Engineer: Which surface of the target does this antibody Fv cover? The target is Arabidopsis thaliana Seed and Root Hair Protective Protein.

Target sequence: YYGNEADPETGKLIPIAVEGIIKCKSGGKTYPIQGATARIACVKVDAYGNELVPISILSSKTDAKGYFIATIFPSQLRAGRTVTKCKTYLYKSPLADCDFPTDVNKGVRGQPLSTYRILQDKSFKLYWAGPFFYTSEPTYY

Starting Fv: VH: QITLKESGPTLVKPTQTLTLTCTFSGFSVSSSRLRISWIRQPPGKALEWLALIYSKDSTDNNPSLKSRLTVTKDTSKNQVVLTMTNMDPVDTATYYCARQDSYRAFEYWGQGTLVTVSS VL: DIQMTQSPSSLSTSVGDRVTITCRASQGVYFKLAWYQQKPGKAPKLLIYEALDLQSGVASRFSGSGSGTDFTFTISSLQPEDVATYFCQQTFNPPPTFGQGTKLEIK

Analyst: It covers several strands and neighboring loops, including the tyrosine-rich tail. The complexes are predicted structures, and every effect on binding is computed from them, not measured. Antibody residues carry HC or LC for heavy or light chain, and unprefixed residues are the target's. Numbering is sequential along each chain.

Engineer: The first mutant has aspartate in place of HC Arg33, glycine in place of HC Ser102, methionine in place of HC Arg104 and leucine in place of LC Phe92. What happens?

Analyst: Together, the original residues touch Ala96, Asp99, Thr139, Val108 and Tyr141. The predicted loss is large, with no reliable pose to single out a cause.

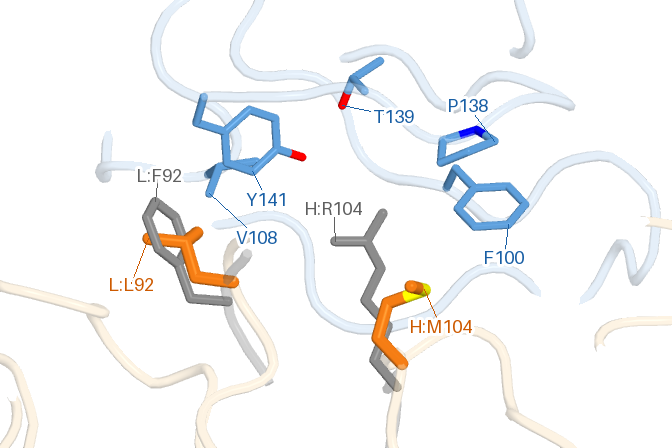
Methionine in place of HC Arg104 and leucine in place of LC Phe92, with Val108, Thr139 and Tyr141; old side chains are gray, new ones orange and target residues blue. Throughout, dashed lines are the polar contacts of just the one model drawn; a bond that most other predictions lack is treated as absent in the text.

Engineer: And methionine in place of HC Arg35?

Analyst: The arginine forms a salt bridge with Asp99 and rests against Phe100. A slight predicted gain makes this the running best. Methionine contacts Phe100 and Pro138, while HC Arg33 gains a hydrogen bond to the Ala96 backbone. Nonpolar packing may offset the lost bridge.

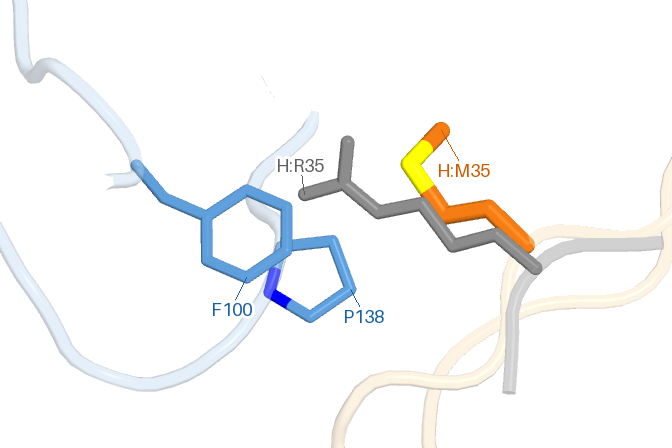
Methionine in place of HC Arg35, with Phe100 and Pro138, the old binder overlaid on the new pose.

Engineer: Keeping that methionine, what about glycine in place of HC Arg104?

Analyst: This CDR-H3 arginine hydrogen-bonds to the Thr139 backbone and lies against Tyr141. Removing it brings a predicted loss. Glycine makes no lasting contact, probably because reaching the tail takes a side chain.

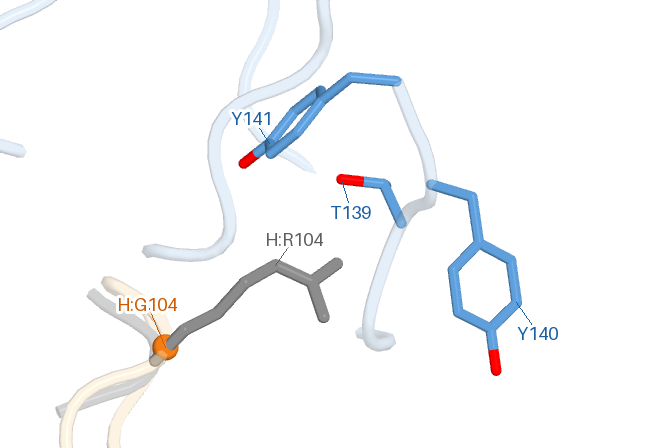
Glycine in place of HC Arg104, with Thr139, Tyr140 and Tyr141.

Engineer: How does glutamine in place of HC Ser102 fare?

Analyst: Serine bonds to the Asp99 backbone and touches Asp99 and Phe100. This is a predicted gain, and the new running best. Glutamine stays against Asp99 and hydrogen-bonds to the Ser93 backbone, which its extra length seems to bring within reach.

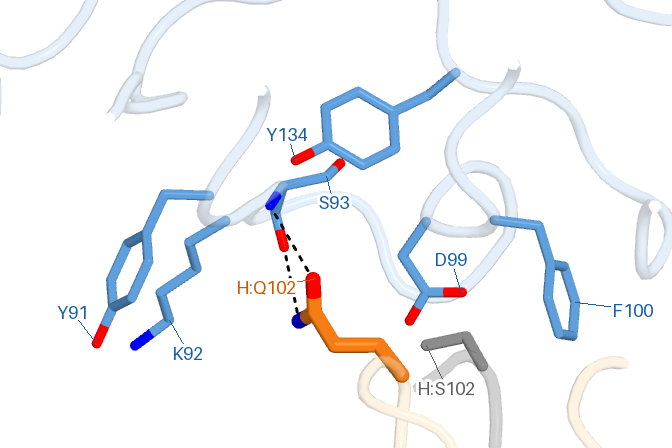
Glutamine in place of HC Ser102, with Ser93, Asp99 and Phe100.

Engineer: Take phenylalanine in place of HC Tyr54, histidine in place of HC Tyr103, leucine in place of HC Arg104 and phenylalanine in place of LC Pro96.

Analyst: The HC residues meet Pro138 and the backbones of Tyr91 and Thr139; the proline has no regular partner. A large predicted loss follows. The pose is uncertain, and the four effects cannot be separated.

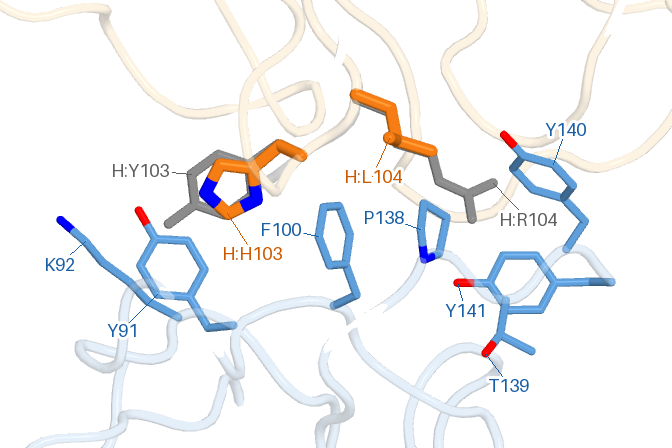
Leucine in place of HC Arg104 and histidine in place of HC Tyr103, with Tyr91, Lys92 and Thr139.

Engineer: What does glycine in place of HC Arg104 do with HC Gln102 present?

Analyst: The arginine still bonds to the Thr139 backbone, and again there is a predicted loss. That bond disappears, as does the one from HC Gln102 to Ser93, so arginine may also steady the loop.

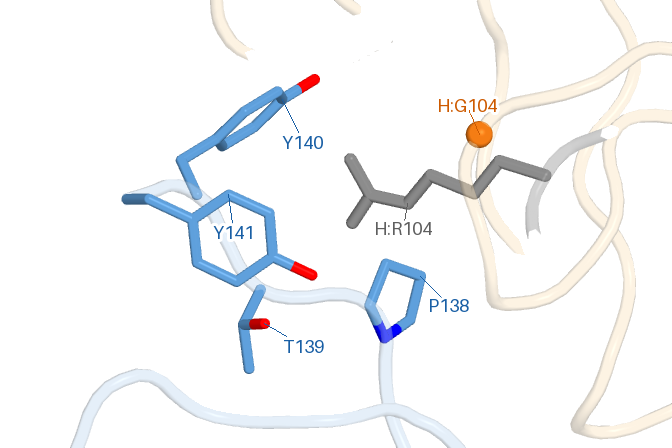
Glycine in place of HC Arg104, with Pro138 through Tyr141.

Engineer: Suppose that glycine comes with arginine in place of HC Met35, serine in place of HC Gln102 and leucine in place of LC Phe92?

Analyst: The outgoing residues contact Thr139, Phe100, Ser93, Asp99, Val108 and Tyr141. This mutant shows a large predicted loss. HC Arg35 bridges to Asp99 again, but the Ser93, Thr139 and Val108 contacts go, which together may outweigh it.

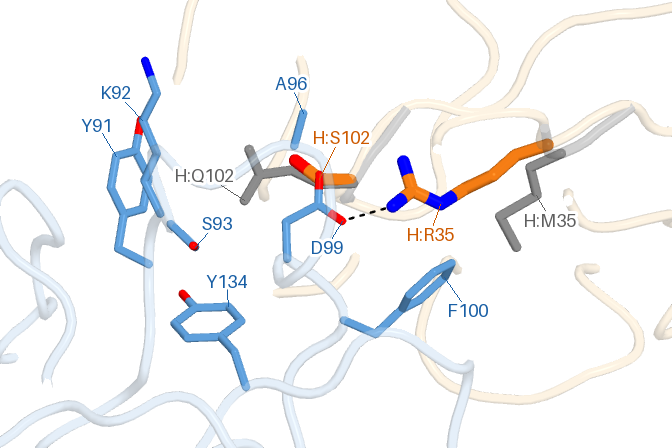
Serine in place of HC Gln102 and arginine in place of HC Met35, with Ser93, Asp99 and Phe100.

Engineer: And aspartate in place of HC Arg33, alone?

Analyst: In the running best, this arginine supplies the salt bridge to Asp99. The result is a large predicted loss, without a dependable pose. With methionine at HC 35, the reversal plausibly leaves Asp99 facing a like charge and no positive partner.

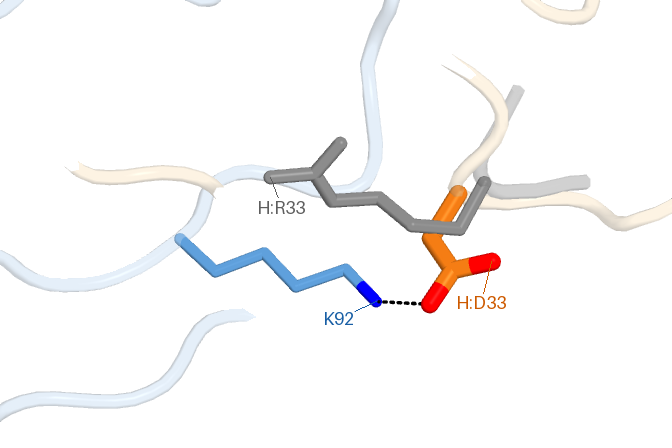
Aspartate in place of HC Arg33, with Lys92, the old binder overlaid on the new pose.

Engineer: What about alanine in place of HC Gln102?

Analyst: Glutamine holds the Ser93 backbone and touches Asp99. Trimming it gives a predicted loss. Alanine fits against Asp99 and Phe100, but its methyl cannot hydrogen-bond, which likely explains the difference.

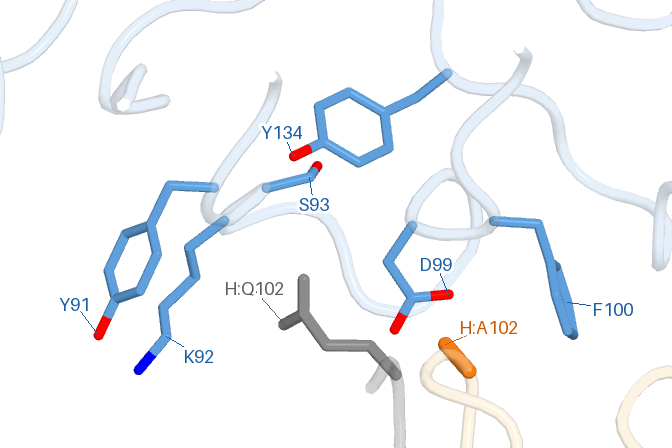
Alanine in place of HC Gln102, with Ser93, Asp99 and Phe100.

Engineer: Consider aspartate in place of HC Lys56, tyrosine in place of HC Gln102, glutamine in place of LC Tyr30 and valine in place of LC Asn93.

Analyst: The originals make a salt bridge to Glu137 and hydrogen bonds to Ser93, Arg109 and Tyr141, respectively. The predicted loss is large. No trustworthy pose emerges, perhaps because so many polar links change at once.

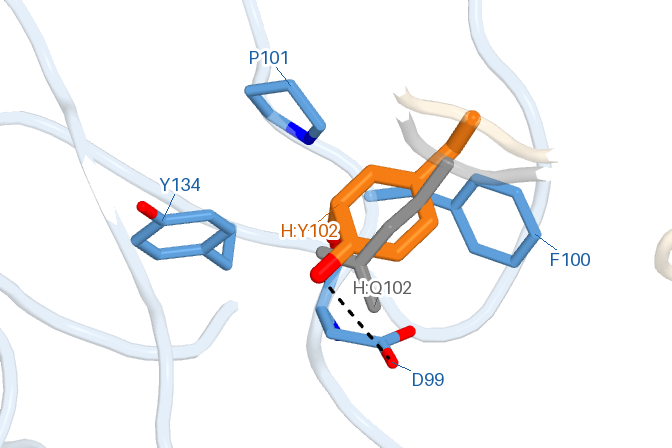
Tyrosine in place of HC Gln102, with Asp99, Phe100 and Tyr134, the old binder overlaid on the new pose.

Engineer: What comes of glutamine in place of LC Phe31?

Analyst: The ring lies across Arg39, Ala41 and Tyr89 on the strands. Replacing it causes a large predicted loss. Glutamine keeps only Tyr89 and the pose moves, suggesting that this patch needs a broad nonpolar face.

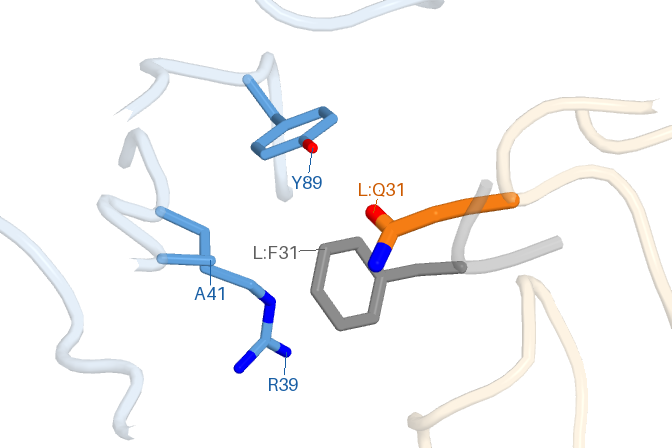
Glutamine in place of LC Phe31, with Arg39, Ala41 and Tyr89.

Engineer: How about aspartate in place of HC Arg33, glycine in place of HC Ser55, isoleucine in place of HC Gln102 and methionine in place of HC Arg104?

Analyst: The serine has no stable contact, while the others engage Asp99, Ser93 and Thr139. It is a large predicted loss, with the placement unresolved. The aspartate was damaging alone in this background and may be enough.

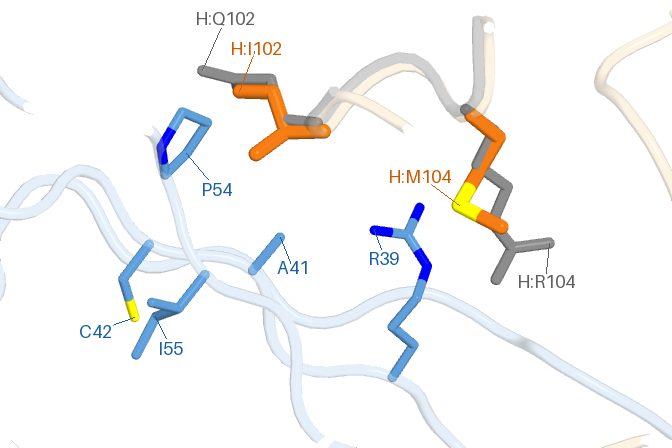
Isoleucine in place of HC Gln102 and methionine in place of HC Arg104, with Arg39, Ala41 and Pro54, the old binder overlaid on the new pose.

Engineer: And leucine in place of LC Asn93?

Analyst: Asparagine sits against Tyr141 and bonds to its backbone. Predicted binding is about unchanged, so the running best stays. Leucine only grazes Tyr141, but the pose shifts and HC Leu52 meets that tyrosine, possibly compensating.

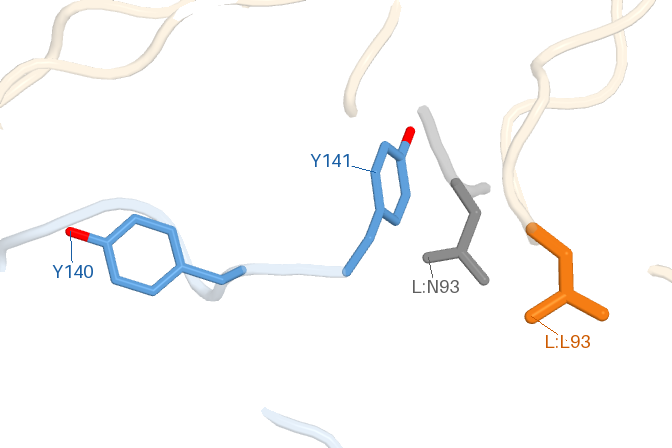
Leucine in place of LC Asn93, with Tyr140 and Tyr141.

Engineer: What of asparagine in place of LC Tyr30, tryptophan in place of LC Lys32, tyrosine in place of LC Asn93 and valine in place of LC Pro94?

Analyst: In order, the originals bond to Arg109, brush Pro101 and Val108, bond to Tyr141 and touch Tyr140. The prediction is roughly level, and none is kept. Tryptophan settles against Pro101 and Val108, but HC contacts with Phe100 and Pro138 drop away, so the changes may cancel.

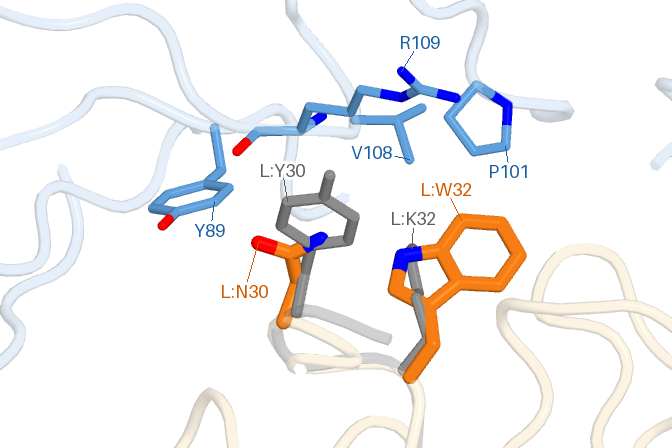
Asparagine in place of LC Tyr30 and tryptophan in place of LC Lys32, with Tyr89, Pro101, Val108 and Arg109.

Engineer: Take aspartate in place of HC Arg33, arginine in place of HC Met35, serine in place of LC Thr91 and leucine in place of LC Pro96.

Analyst: HC Arg33 bridges to Asp99, HC Met35 touches Phe100, and neither LC residue has a consistent contact. A predicted gain carries all four into the running best. HC Arg35 takes over the Asp99 bridge and keeps Phe100, while HC Asp33 merely skims Ala96. That handover probably makes the aspartate tolerable. The new LC residues also lack consistent contacts, and no single substitution can be credited.

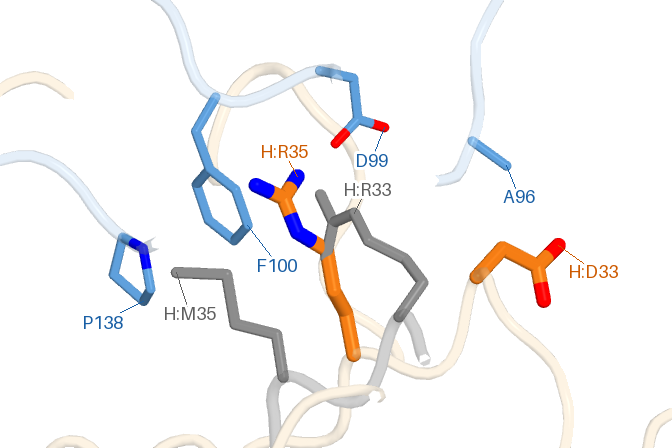
Aspartate in place of HC Arg33 and arginine in place of HC Met35, with Ala96, Asp99 and Phe100.

Engineer: From there, what does serine in place of HC Gln102 do?

Analyst: Glutamine now lies against Lys92 and Asp99 while bonding to Ser93. Shortening it yields a predicted loss. Serine retains only Asp99, apparently lacking the reach.

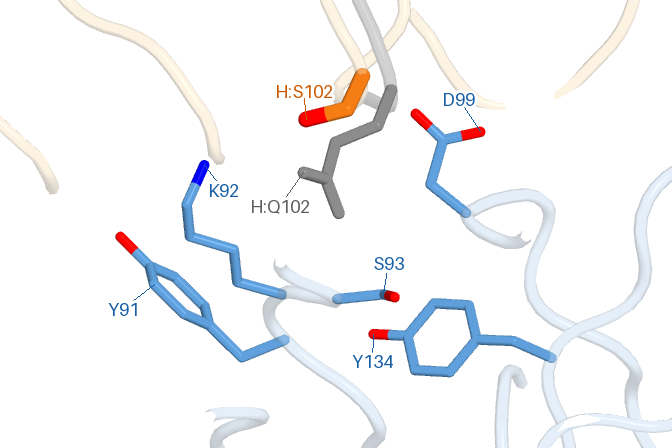
Serine in place of HC Gln102, with Lys92, Ser93 and Asp99.

Engineer: And tyrosine in place of HC Gln102?

Analyst: The same glutamine contacts are at stake, and here the predicted loss is large. There is no credible pose to inspect, but the rigid ring may be too bulky.

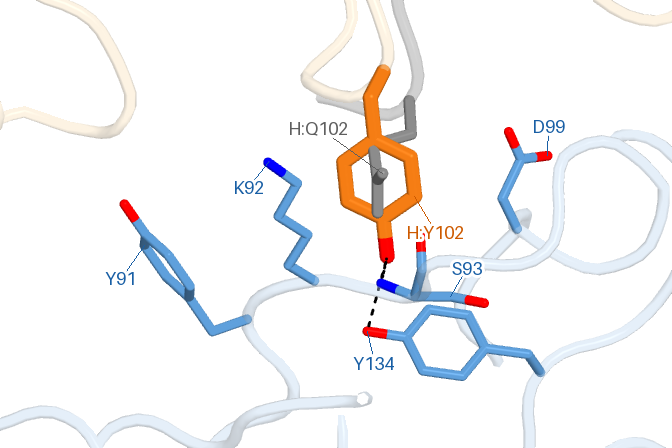
Tyrosine in place of HC Gln102, with Lys92, Ser93 and Asp99.

Engineer: How does phenylalanine in place of HC Asp33 fare?

Analyst: Aspartate has only a glancing contact with Ala96. Neither gain nor loss is predicted, so it stays. Phenylalanine reaches Asp97 while HC Lys56 loses its bridge to Glu137, perhaps an even trade.

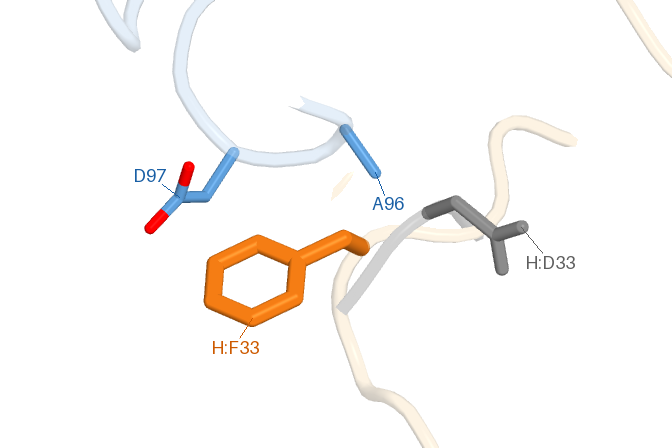
Phenylalanine in place of HC Asp33, with Ala96 and Asp97.

Engineer: What about histidine in place of HC Arg35, lysine in place of HC Tyr54, histidine in place of HC Gln102 and valine in place of HC Tyr103?

Analyst: The first three engage Asp99, Phe100, Glu137, Pro138, Lys92 and Ser93; HC Tyr103 just brushes Tyr91 and Lys92. A large predicted loss results, with no settled pose. Removing the partners of both Asp99 and Ser93 is a plausible cause.

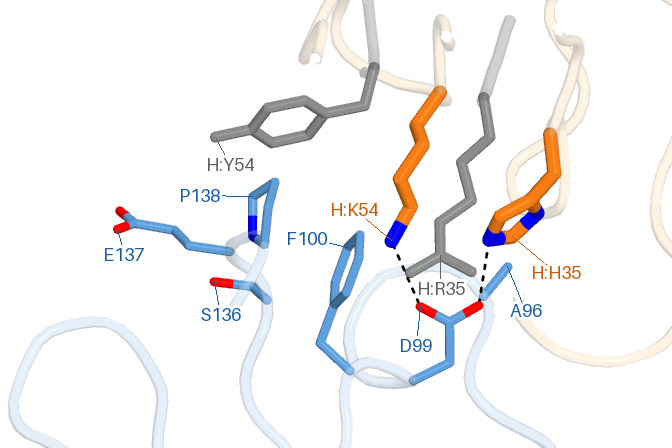
Lysine in place of HC Tyr54 and histidine in place of HC Arg35, with Asp99, Phe100, Glu137 and Pro138.

Engineer: Which design is best overall?

Analyst: The one that differs from the start by HC Asp33, HC Gln102, LC Ser91 and LC Leu96. It shows a large predicted gain over the start, with a confidently modelled interface.

Its sequence: VH: QITLKESGPTLVKPTQTLTLTCTFSGFSVSSSDLRISWIRQPPGKALEWLALIYSKDSTDNNPSLKSRLTVTKDTSKNQVVLTMTNMDPVDTATYYCARQDQYRAFEYWGQGTLVTVSS VL: DIQMTQSPSSLSTSVGDRVTITCRASQGVYFKLAWYQQKPGKAPKLLIYEALDLQSGVASRFSGSGSGTDFTFTISSLQPEDVATYFCQQSFNPPLTFGQGTKLEIK

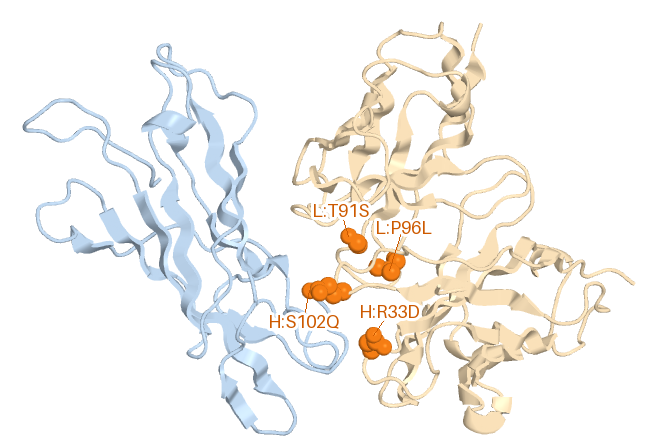
The whole final complex, with the target pale blue, the binder pale orange and side chains that differ from the start as orange spheres.

Engineer: So what does this target want from a binder?

Analyst: The predictions favor a positive partner for Asp99, here HC Arg35, which also covers Phe100. They favor glutamine at HC 102 to reach the Ser93 backbone, arginine at HC 104 for the Thr139 backbone, and an aromatic ring at LC 31 over Ala41 and Tyr89.

Other modelled contacts lack a test by single substitution: HC Tyr54 and HC Lys56 with Glu137, HC Asp60 with Tyr140, LC Asp53 with Arg39, and LC Phe92 with Val108 and Tyr141. LC 93 looks tolerant, as does HC 33 when HC Arg35 is present.

The predictions argue against an acid at HC 33 without that arginine, small residues or tyrosine at HC 102, glycine at HC 104, and trading the LC 31 ring for a polar amide.